# A nanobody interface with an HxlR family regulator

The starting design is a 113-residue nanobody (VHH) that sits across a loop and the flanking helices of its target, a bacterial transcriptional regulator of the HxlR family. All structures and outcomes described here are computed predictions, not laboratory measurements.

Target sequence: MAAKHQDEIRKPTAEITAGCAMGGLLEMLTRPWTLHILWLLSHNGAMRFGALRRAAEGISARILTLRLRTLEEKGFVSRTVKPTNPPEVTYAPTKRMAEMDGFMAQLHALSDKWKREDIGKYLHAADPIPATQPHSEEHDAAA

Starting binder sequence: DVQLQASGGGSVQAGGSLRLSCVASQNIDSFDSMGWYRQVPGSQRERVALIWEANPLYAGSVEGRFTISRDNAKNSIYLQMNNLKPEDSAVYYCRAQDDDEYWGQGTQVTVSS

Modelled complex:
Amino acid sequence: MAAKHQDEIRKPTAEITAGCAMGGLLEMLTRPWTLHILWLLSHNGAMRFGALRRAAEGISARILTLRLRTLEEKGFVSRTVKPTNPPEVTYAPTKRMAEMDGFMAQLHALSDKWKREDIGKYLHAADPIPATQPHSEEHDAAA
Amino acid sequence: DVQLQASGGGSVQAGGSLRLSCVASQNIDSFDSMGWYRQVPGSQRERVALIWEANPLYAGSVEGRFTISRDNAKNSIYLQMNNLKPEDSAVYYCRAQDDDEYWGQGTQVTVSS
């Protein structure tokens, strides 16, 4: 019996797929930018597309649109079109997204803890902390 | 240019209550969201409560004790803080956002044991 034909015979039943709910969640959360977008909305509340894109520095409009569509389909984000001229589209956290607050708070706490530990290692090693890269200064600031 | 004026902080004993107010220099209907954040020196600023339209969202540590509300006629949001605990001590900042974000100066809340 050829192995190619066996690949098409079995999909997990709905019961087995439901038992892999964590796998589906992880697949969604590990897509680039997804956790960052969730954090921005949980931290800031409702945001219009442009503000969200600027806060997620480096994301393209195309990728942001794709991620928000998935998050809306999965129930983590709601989309509202305000009847203004031009219409304003805002994205907001949902109740399902708010259930992630504990998870996000624990990640934040670990980030702070590990940052303190890393700074301690540098100070103990007697190496200076590298300066941040300077940006171009604005010299023509007419008041 | 948007200005936010936060007030209502002070000192209270544990179990007490305070009500914070934040007045905006423009109609708050124009903002996508507003909220309250707090910061203890040496720590990152943490979200306490958000509101957009009629939808509140709270940090888990304050849910059931704090209530955020808005009064569009007064261009204001409020934070009613009940059953205060020493760990609620911080500088509280009001925030609003549209395409930009705006911060108030902050108001100190101190809860003694």
């Amino acid at each position: 019996m050829a192995a190619k034909h066996q690949d098409e015979i079995r999909k997990p039943t709905a019961e087995i797929t439901a038992g892999c709910a964590m796998g589906g969640l992880l697949e969604m959360l590990t897509r680039p930018w997804t956790l960052h977008i969730l954090w921005l909305l949980s931290h800031n509340g409702a945001m219009r597309f442009g503000a969200l894109r600027r806060a997620a520095e480096g994301i393209s409009a195309r990728i942001l649109t794709l991620r928000l569509r998935t998050l809306e389909e999965k129930g983590f984000v709601s989309r509202t079109v305000k009847p203004t001229n031009p219409p304003e589209v805002t994205y907001a956290p949902t109740k399902r997204m708010a259930e992630m607050d504990g998870f996000m708070a624990q990640l934040h706490a670990l980030s702070d803890k590990w940052k303190r530990e890393d700074i301690g290692k540098y100070l103990h090693a007697a190496d200076p902390i590298p300066a941040t890269q300077p940006h171009s200064e604005e010299h023509d600031a007419a008041a | 240019d948007v200005q936010l004026q936060a007030s209502g902080g002070g000192s209270v004993q544990a179990g007490g209550s305070l009500r914070l107010s934040c007045v905006a220099s423009q109609n708050i209907d124009s903002f996508d969201s507003m909220g309250w954040y707090r910061q203890v020196p040496g720590s990152q600023r943490e979200r306490v409560a958000l509101i957009w339209e009629a939808n509140p969202l709270y940090a888990g540590s304050v849910e059931g004790r704090f209530t955020i509300s808005r009064d569009n006629a007064k261009n204001s949001i409020y934070l009613q803080m009940n059953n205060l605990k020493p760990e609620d001590s911080a500088v509280y900042y009001c925030r609003a956002q549209d395409d930009d974000e705006y911060w108030g100066q902050g108001t100190q809340v101190t809860v003694s044991s």

Residues are numbered sequentially along each chain, not by an antibody scheme. The target's loop runs from Gly45 to Arg48. In the binder's CDR1, Asp32 forms salt bridges with target Arg48 and Lys82, while Ser33 hydrogen bonds to the backbone of target Asn44 and Ala46. CDR2 lays Leu50, Trp52 and Leu57 against the start of the loop and the surface around target Pro93, and CDR3 reaches from target Asn44 to Arg54. In the binder's framework, Tyr37 and Arg47 meet target His43, Arg47 also pairs with target Asp101, and Gln44 hydrogen bonds to target His108.

Each candidate is built from the best design so far, called the reference, and is compared with it. Mutations carry forward only when a candidate becomes the reference.

## Around target Asn44 and Met47

The first candidate combines W52N, L57S and Q97F. Binder Trp52 rests on target Gly45, Ala46, Ala92 and Pro93, Leu57 on target Pro93 and Ala98, and Gln97 on target Met47. In summary, the prediction is a large setback. The binder can no longer be placed reliably, so its new contacts are unknown. Trading two hydrophobic CDR2 side chains for small polar ones may strip away useful packing, but that effect cannot be separated from Q97F.

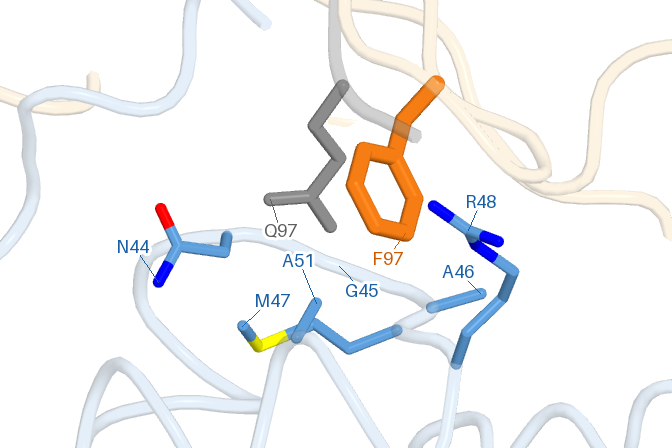
Q97F beside target Asn44, Met47 and Ala51, with the old side chain in gray, the new one in orange and target residues in blue. The close-ups each come from a single predicted structure, whose polar contacts are dashed; a bond that most other predictions lack is treated as absent in the text.

The next candidate carries only Q97L, replacing the CDR3 glutamine that lies against target Met47. Were the binder to take on this mutation, the predicted result would be improved binding. Leu97 contacts both Met47 and Asn44 of the target. Leucine is close to glutamine in size but nonpolar, which probably makes it a better partner for methionine. Q97L enters the reference.

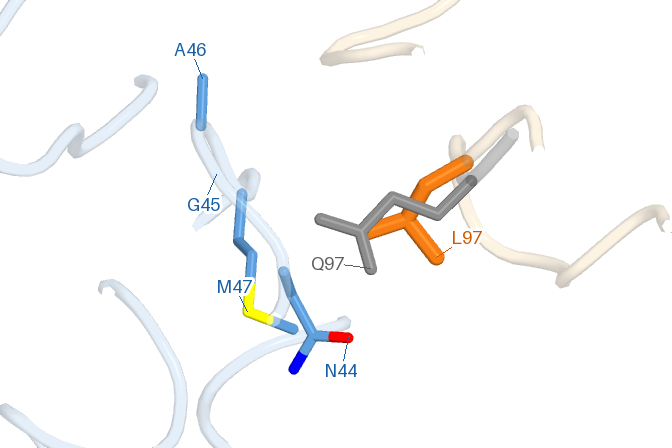
Q97L beside target Asn44, Gly45, Ala46 and Met47.

D32K, S33N and L50Q come together. Binder Asp32 pairs with target Arg48 and Lys82, Ser33 bonds to the target backbone at Asn44 and Ala46, and Leu50 leans on target Asn44. These mutations are expected to lower affinity sharply. No dependable binding arrangement emerges. A lysine facing two positive residues is a plausible cause, although either accompanying mutation could contribute.

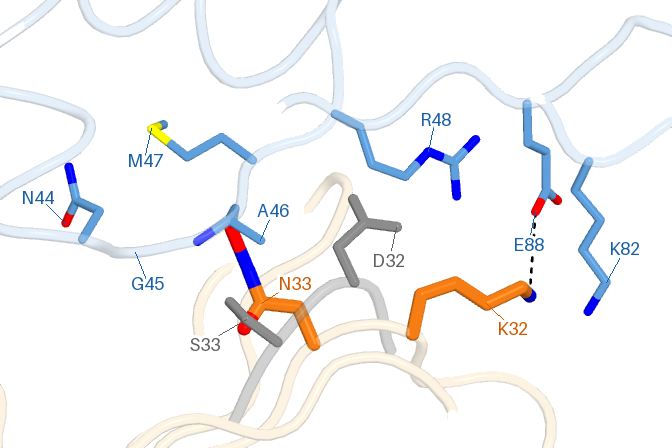
D32K and S33N near target Asn44, Ala46, Arg48 and Lys82.

Another candidate makes Y58K, R95K and E101A. Of the three original binder residues, only Arg95 has a steady contact, a hydrogen bond to target Asn44. If the binder is edited this way, it is predicted to bind more strongly. Lys95 keeps the hydrogen bond, Lys58 grazes target Asp101, and Ala101 makes no lasting contact. Binder Tyr37 also regains its packing against target His43. These modest changes do not clearly explain the gain, and no single mutation can be credited. All three carry forward.

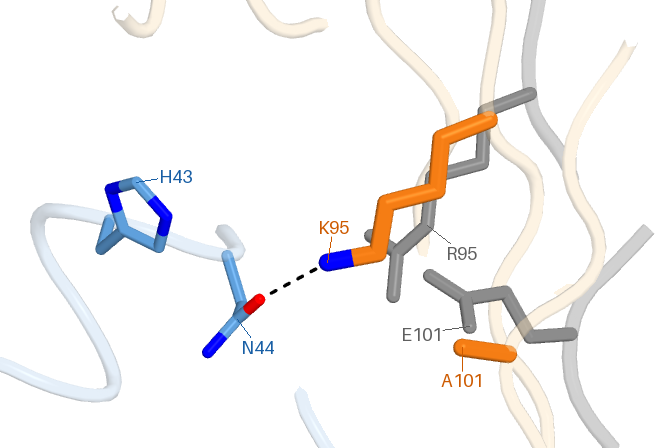
R95K and E101A with target His43 and Asn44.

## The basic patch at target Arg48, Arg54 and Lys82

L57I is paired with D99M. In the reference, binder Leu57 touches target Ala98, while Asp99 forms salt bridges with target Arg48 and Arg54 and bonds to Arg54 through its own backbone. The computed verdict on the pair is an improvement. Met99 retains the backbone bond and lies along target Arg48, Gly50 and Ala51, and neighboring binder Asp100 takes up a salt bridge with Arg54. Ile57 has no steady contact, and binder Asp32 loses its packing against target Met47.

A reasonable inference is that methionine adds nonpolar contact while the adjacent aspartate takes over part of the charge pairing, though L57I may also matter. Both mutations join the reference.

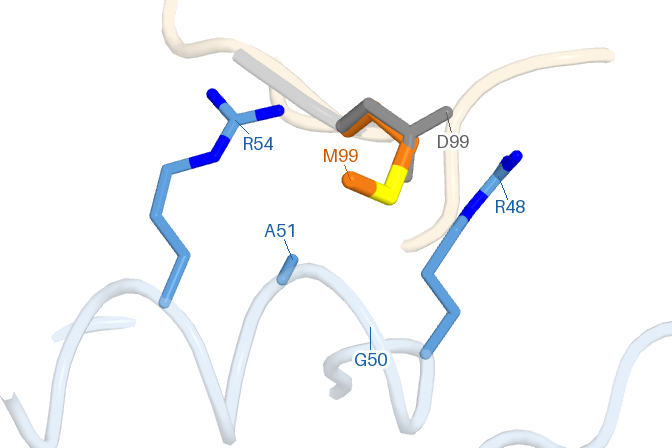
D99M beside target Arg48, Gly50, Ala51 and Arg54.

D32Y changes the CDR1 aspartate that pairs with target Arg48 and Lys82 and hydrogen bonds to the Arg48 backbone. Were the binder to adopt it, the modelled result would be a large loss of binding. The candidate finds no well-defined position on the target. Tyrosine is bulky and uncharged, so it probably cannot reproduce what a compact carboxylate does at this positive site.

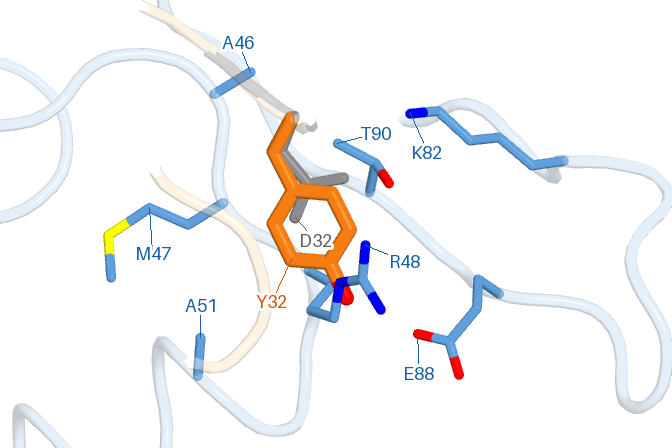
D32Y, laid onto the earlier design's pose, near target Arg48, Lys82 and Thr90.

K95L and M99Q both alter CDR3. Binder Lys95 donates a hydrogen bond to target Asn44, and Met99 covers target Arg48, Gly50 and Ala51. Together the mutations are expected to reduce affinity greatly. The modelled complex is too uncertain to supply new contacts. A leucine side chain cannot hydrogen bond, and glutamine is more polar than methionine, so either change could be responsible.

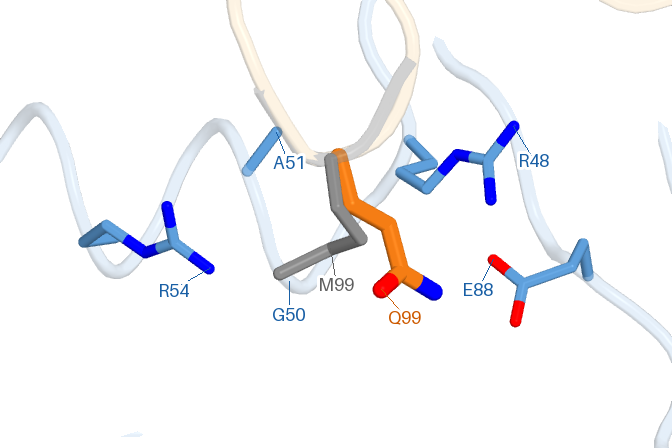
M99Q, laid onto the earlier design's pose, near target Arg48, Gly50, Ala51 and Arg54.

D32W puts tryptophan in place of the binder aspartate that engages target Arg48 and Lys82. With this mutation, the binder is predicted to bind far less strongly. It docks differently, with Trp32 against target Pro93, Thr94, Lys95 and Ala98. The large neutral ring seems unsuited to the original site, and the contacts it finds elsewhere apparently do not compensate.

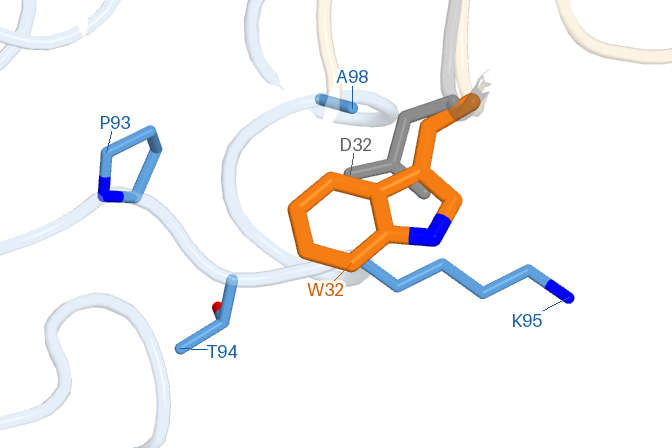
D32W with target Pro93, Thr94, Lys95 and Ala98, the old binder laid onto the new pose.

## CDR2 and CDR3 along the target loop

The next candidate has S30N and L50F. Binder Ser30 only brushes target Arg48, and Leu50 rests against target Asn44. In sum, the pair is a large predicted setback. Asn30 remains marginal, while Phe50 spreads over target Ser42, Asn44, Gly45 and Pro93, and binder Ile57 also reaches Pro93. However, binder Asp32 loses its salt bridge to target Lys82, and Trp52 its contact with target Gly45. The ring may gain its contacts by displacing more valuable ones, although S30N cannot be excluded as a cause.

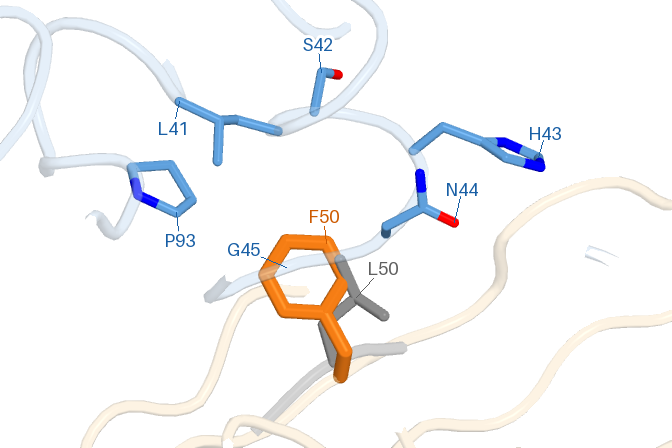
L50F among target Ser42, Asn44, Gly45 and Pro93.

L97F and D100N replace the binder leucine on target Met47 and the binder aspartate paired with target Arg54. Were both adopted, a large loss of binding would be expected. Phe97 touches target Met47 and Ala51, and Asn100 holds Arg54 by a hydrogen bond instead of a salt bridge. Either the added bulk or the missing charge could be costly, and this candidate alone cannot distinguish them.

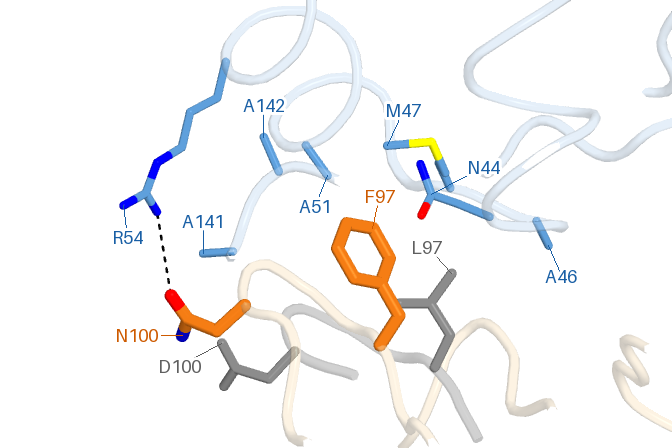
L97F and D100N near target Met47, Ala51 and Arg54.

K95G, D98G and M99I are made together. Binder Lys95 bonds to target Asn44, Asp98 lightly touches target Arg48 and Ala51, and Met99 lies over target Arg48, Gly50 and Ala51. The set is expected to lower affinity severely. No trustworthy placement results. Two glycines may loosen CDR3 as the Asn44 bond is removed, and branched isoleucine may fit less well than flexible methionine.

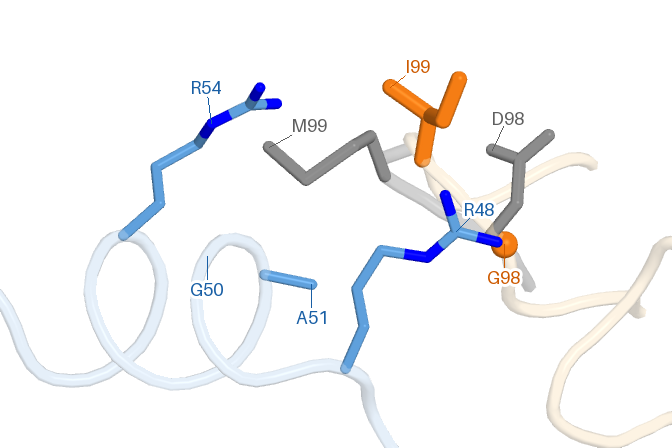
M99I and D98G, laid onto the earlier design's pose, near target Arg48, Ala51 and Arg54.

D98Y alone changes the binder aspartate that skims target Arg48 and Ala51. If it is introduced, the binder is predicted to bind less strongly. Tyr98 settles against Arg48, but binder Met99 loses contact with Ala51. The new ring appears to gain its packing at a neighbor's expense.

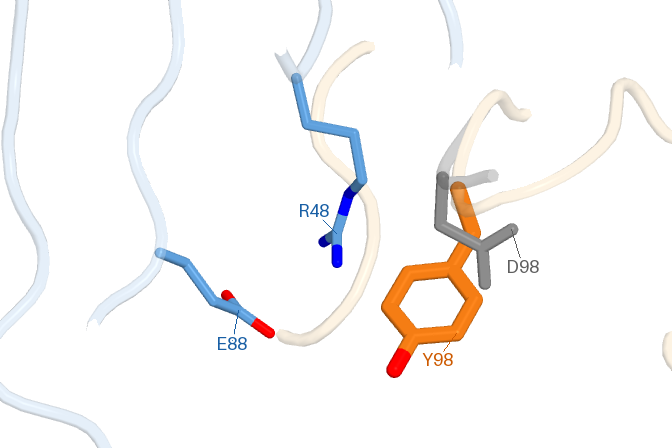
D98Y with target Arg48 and Glu88.

L97F now appears by itself, at the binder position that contacts target Met47. The computed outcome is a large setback. Phe97 again touches target Met47 and Ala51, so lost contacts do not explain the result. Since leucine outperforms both glutamine and phenylalanine, the site probably prefers a nonpolar side chain of moderate size. L97F is also sufficient to account for a large loss in the earlier pair, leaving the effect of D100N unresolved.

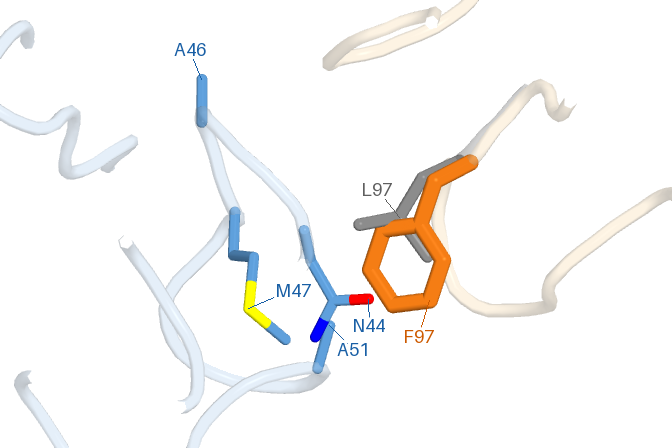
L97F beside target Asn44, Ala46, Met47 and Ala51.

L50S substitutes serine for the CDR2 leucine against target Asn44. Were the binder to take it on, the prediction would be a loss of binding. Ser50 makes only glancing contact with target His43, Asn44 and Gly45, although binder Asp32 recovers its packing against target Met47. Serine is probably too small and polar to fill the space. Taken with the candidates bearing glutamine or phenylalanine here, this suggests that leucine offers a suitable mix of size and hydrophobicity.

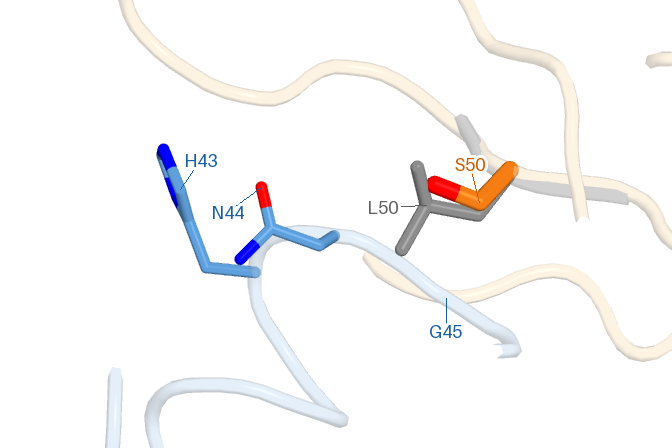
L50S with target His43, Asn44 and Gly45, the old binder laid onto the new pose.

## The surroundings of target Arg48

D32F places phenylalanine where the binder's aspartate bridges target Arg48 and Lys82. This mutation is expected to weaken affinity greatly. The binder has no reliably defined position. All three aromatic replacements, each made alone, give large predicted losses, which points to their shared bulk and lack of charge.

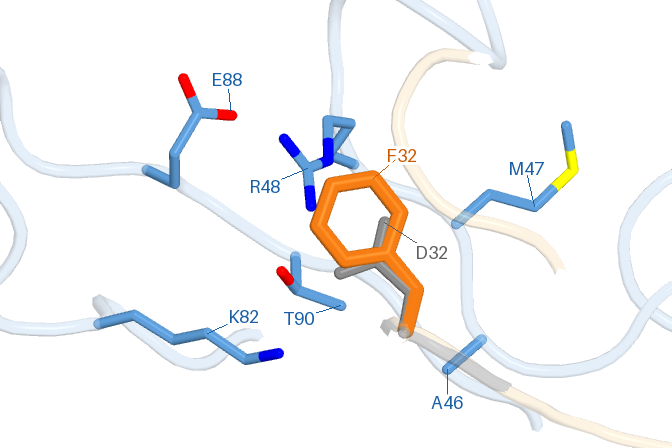
D32F, laid onto the earlier design's pose, near target Met47, Arg48 and Lys82.

D32Q and M99E change two binder residues that meet target Arg48, Asp32 through a salt bridge and Met99 through packing. Edited this way, the binder is predicted to bind much less strongly. Gln32 keeps the bond to the Arg48 backbone and contacts target Met47 and Arg48, but forms no salt bridges. Glu99 pairs with target Arg48 and Arg54 and keeps its backbone bond, but lacks methionine's packing. Binder Ser33 also loses its packing against target Ala46.

The two effects are not isolated, but they suggest that where a negative charge sits matters more than simply having one near the arginines.

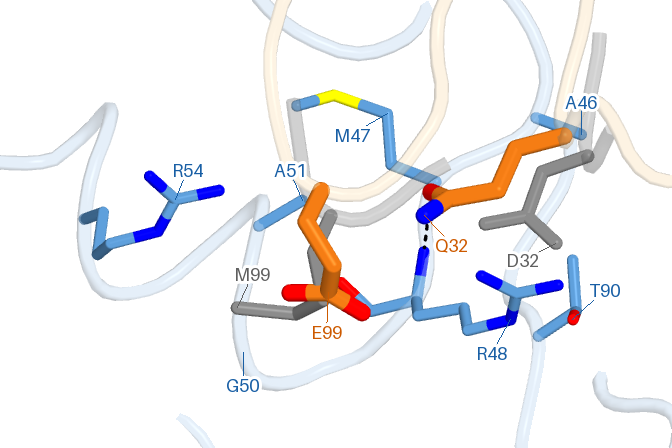
D32Q and M99E near target Met47, Arg48, Ala51 and Arg54.

D32Y is combined with L50H, changing the binder's partner for target Arg48 and Lys82 along with its leucine on target Asn44. The prediction amounts to a large setback. No clear docking arrangement is found. D32Y behaves the same way alone, so histidine evidently does not rescue it, and the separate effect of L50H is unknown.

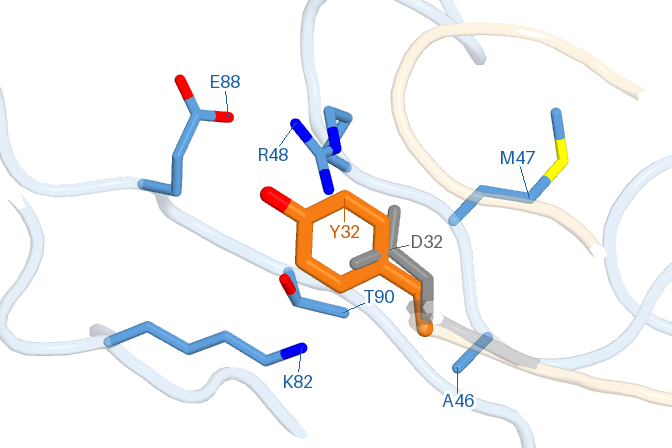
D32Y, laid onto the earlier design's pose, beside target Ala46, Arg48 and Lys82.

## The whole interface

The best design carries L57I, Y58K, R95K, Q97L, D99M and E101A. It is predicted to bind far better than the starting design, and its interface is modelled with confidence.

Final binder sequence: DVQLQASGGGSVQAGGSLRLSCVASQNIDSFDSMGWYRQVPGSQRERVALIWEANPIKAGSVEGRFTISRDNAKNSIYLQMNNLKPEDSAVYYCKALDMDAYWGQGTQVTVSS

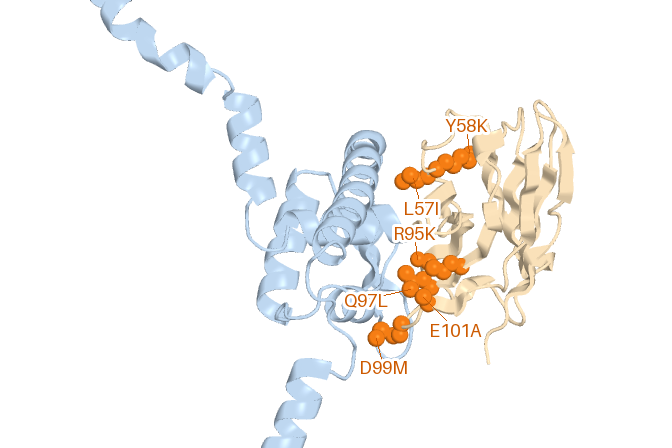
The final complex, with the target in pale blue, the binder in pale orange and side chains that differ from the start as orange spheres.

The predictions favor a small, negatively charged side chain at binder position 32, where aspartate engages target Arg48 and Lys82. Around it, they favor keeping binder Ser33 against the target backbone, Leu50 on target Asn44, and Trp52 over target Gly45, Ala46, Ala92 and Pro93, although Ser33 and Trp52 are changed only alongside other residues. Binder Tyr37 and Arg47 hold the region around target His43 and are never varied.

In CDR3, the clearest preference is for a medium-sized aliphatic residue at position 97, against target Met47. Combined mutations also support a hydrogen bond donor at 95 for target Asn44, a flexible nonpolar chain at 99 over target Gly50 and Ala51, and, more tentatively, an acid at 100 for target Arg54.

The predictions disfavor removing the charge at binder position 32, shrinking Leu50, and placing aromatic rings at 32, 97, 98 and probably 50. On this surface, a side chain that touches more of the target is often predicted to bind worse than one that matches the local size and charge and leaves its neighbors' contacts intact.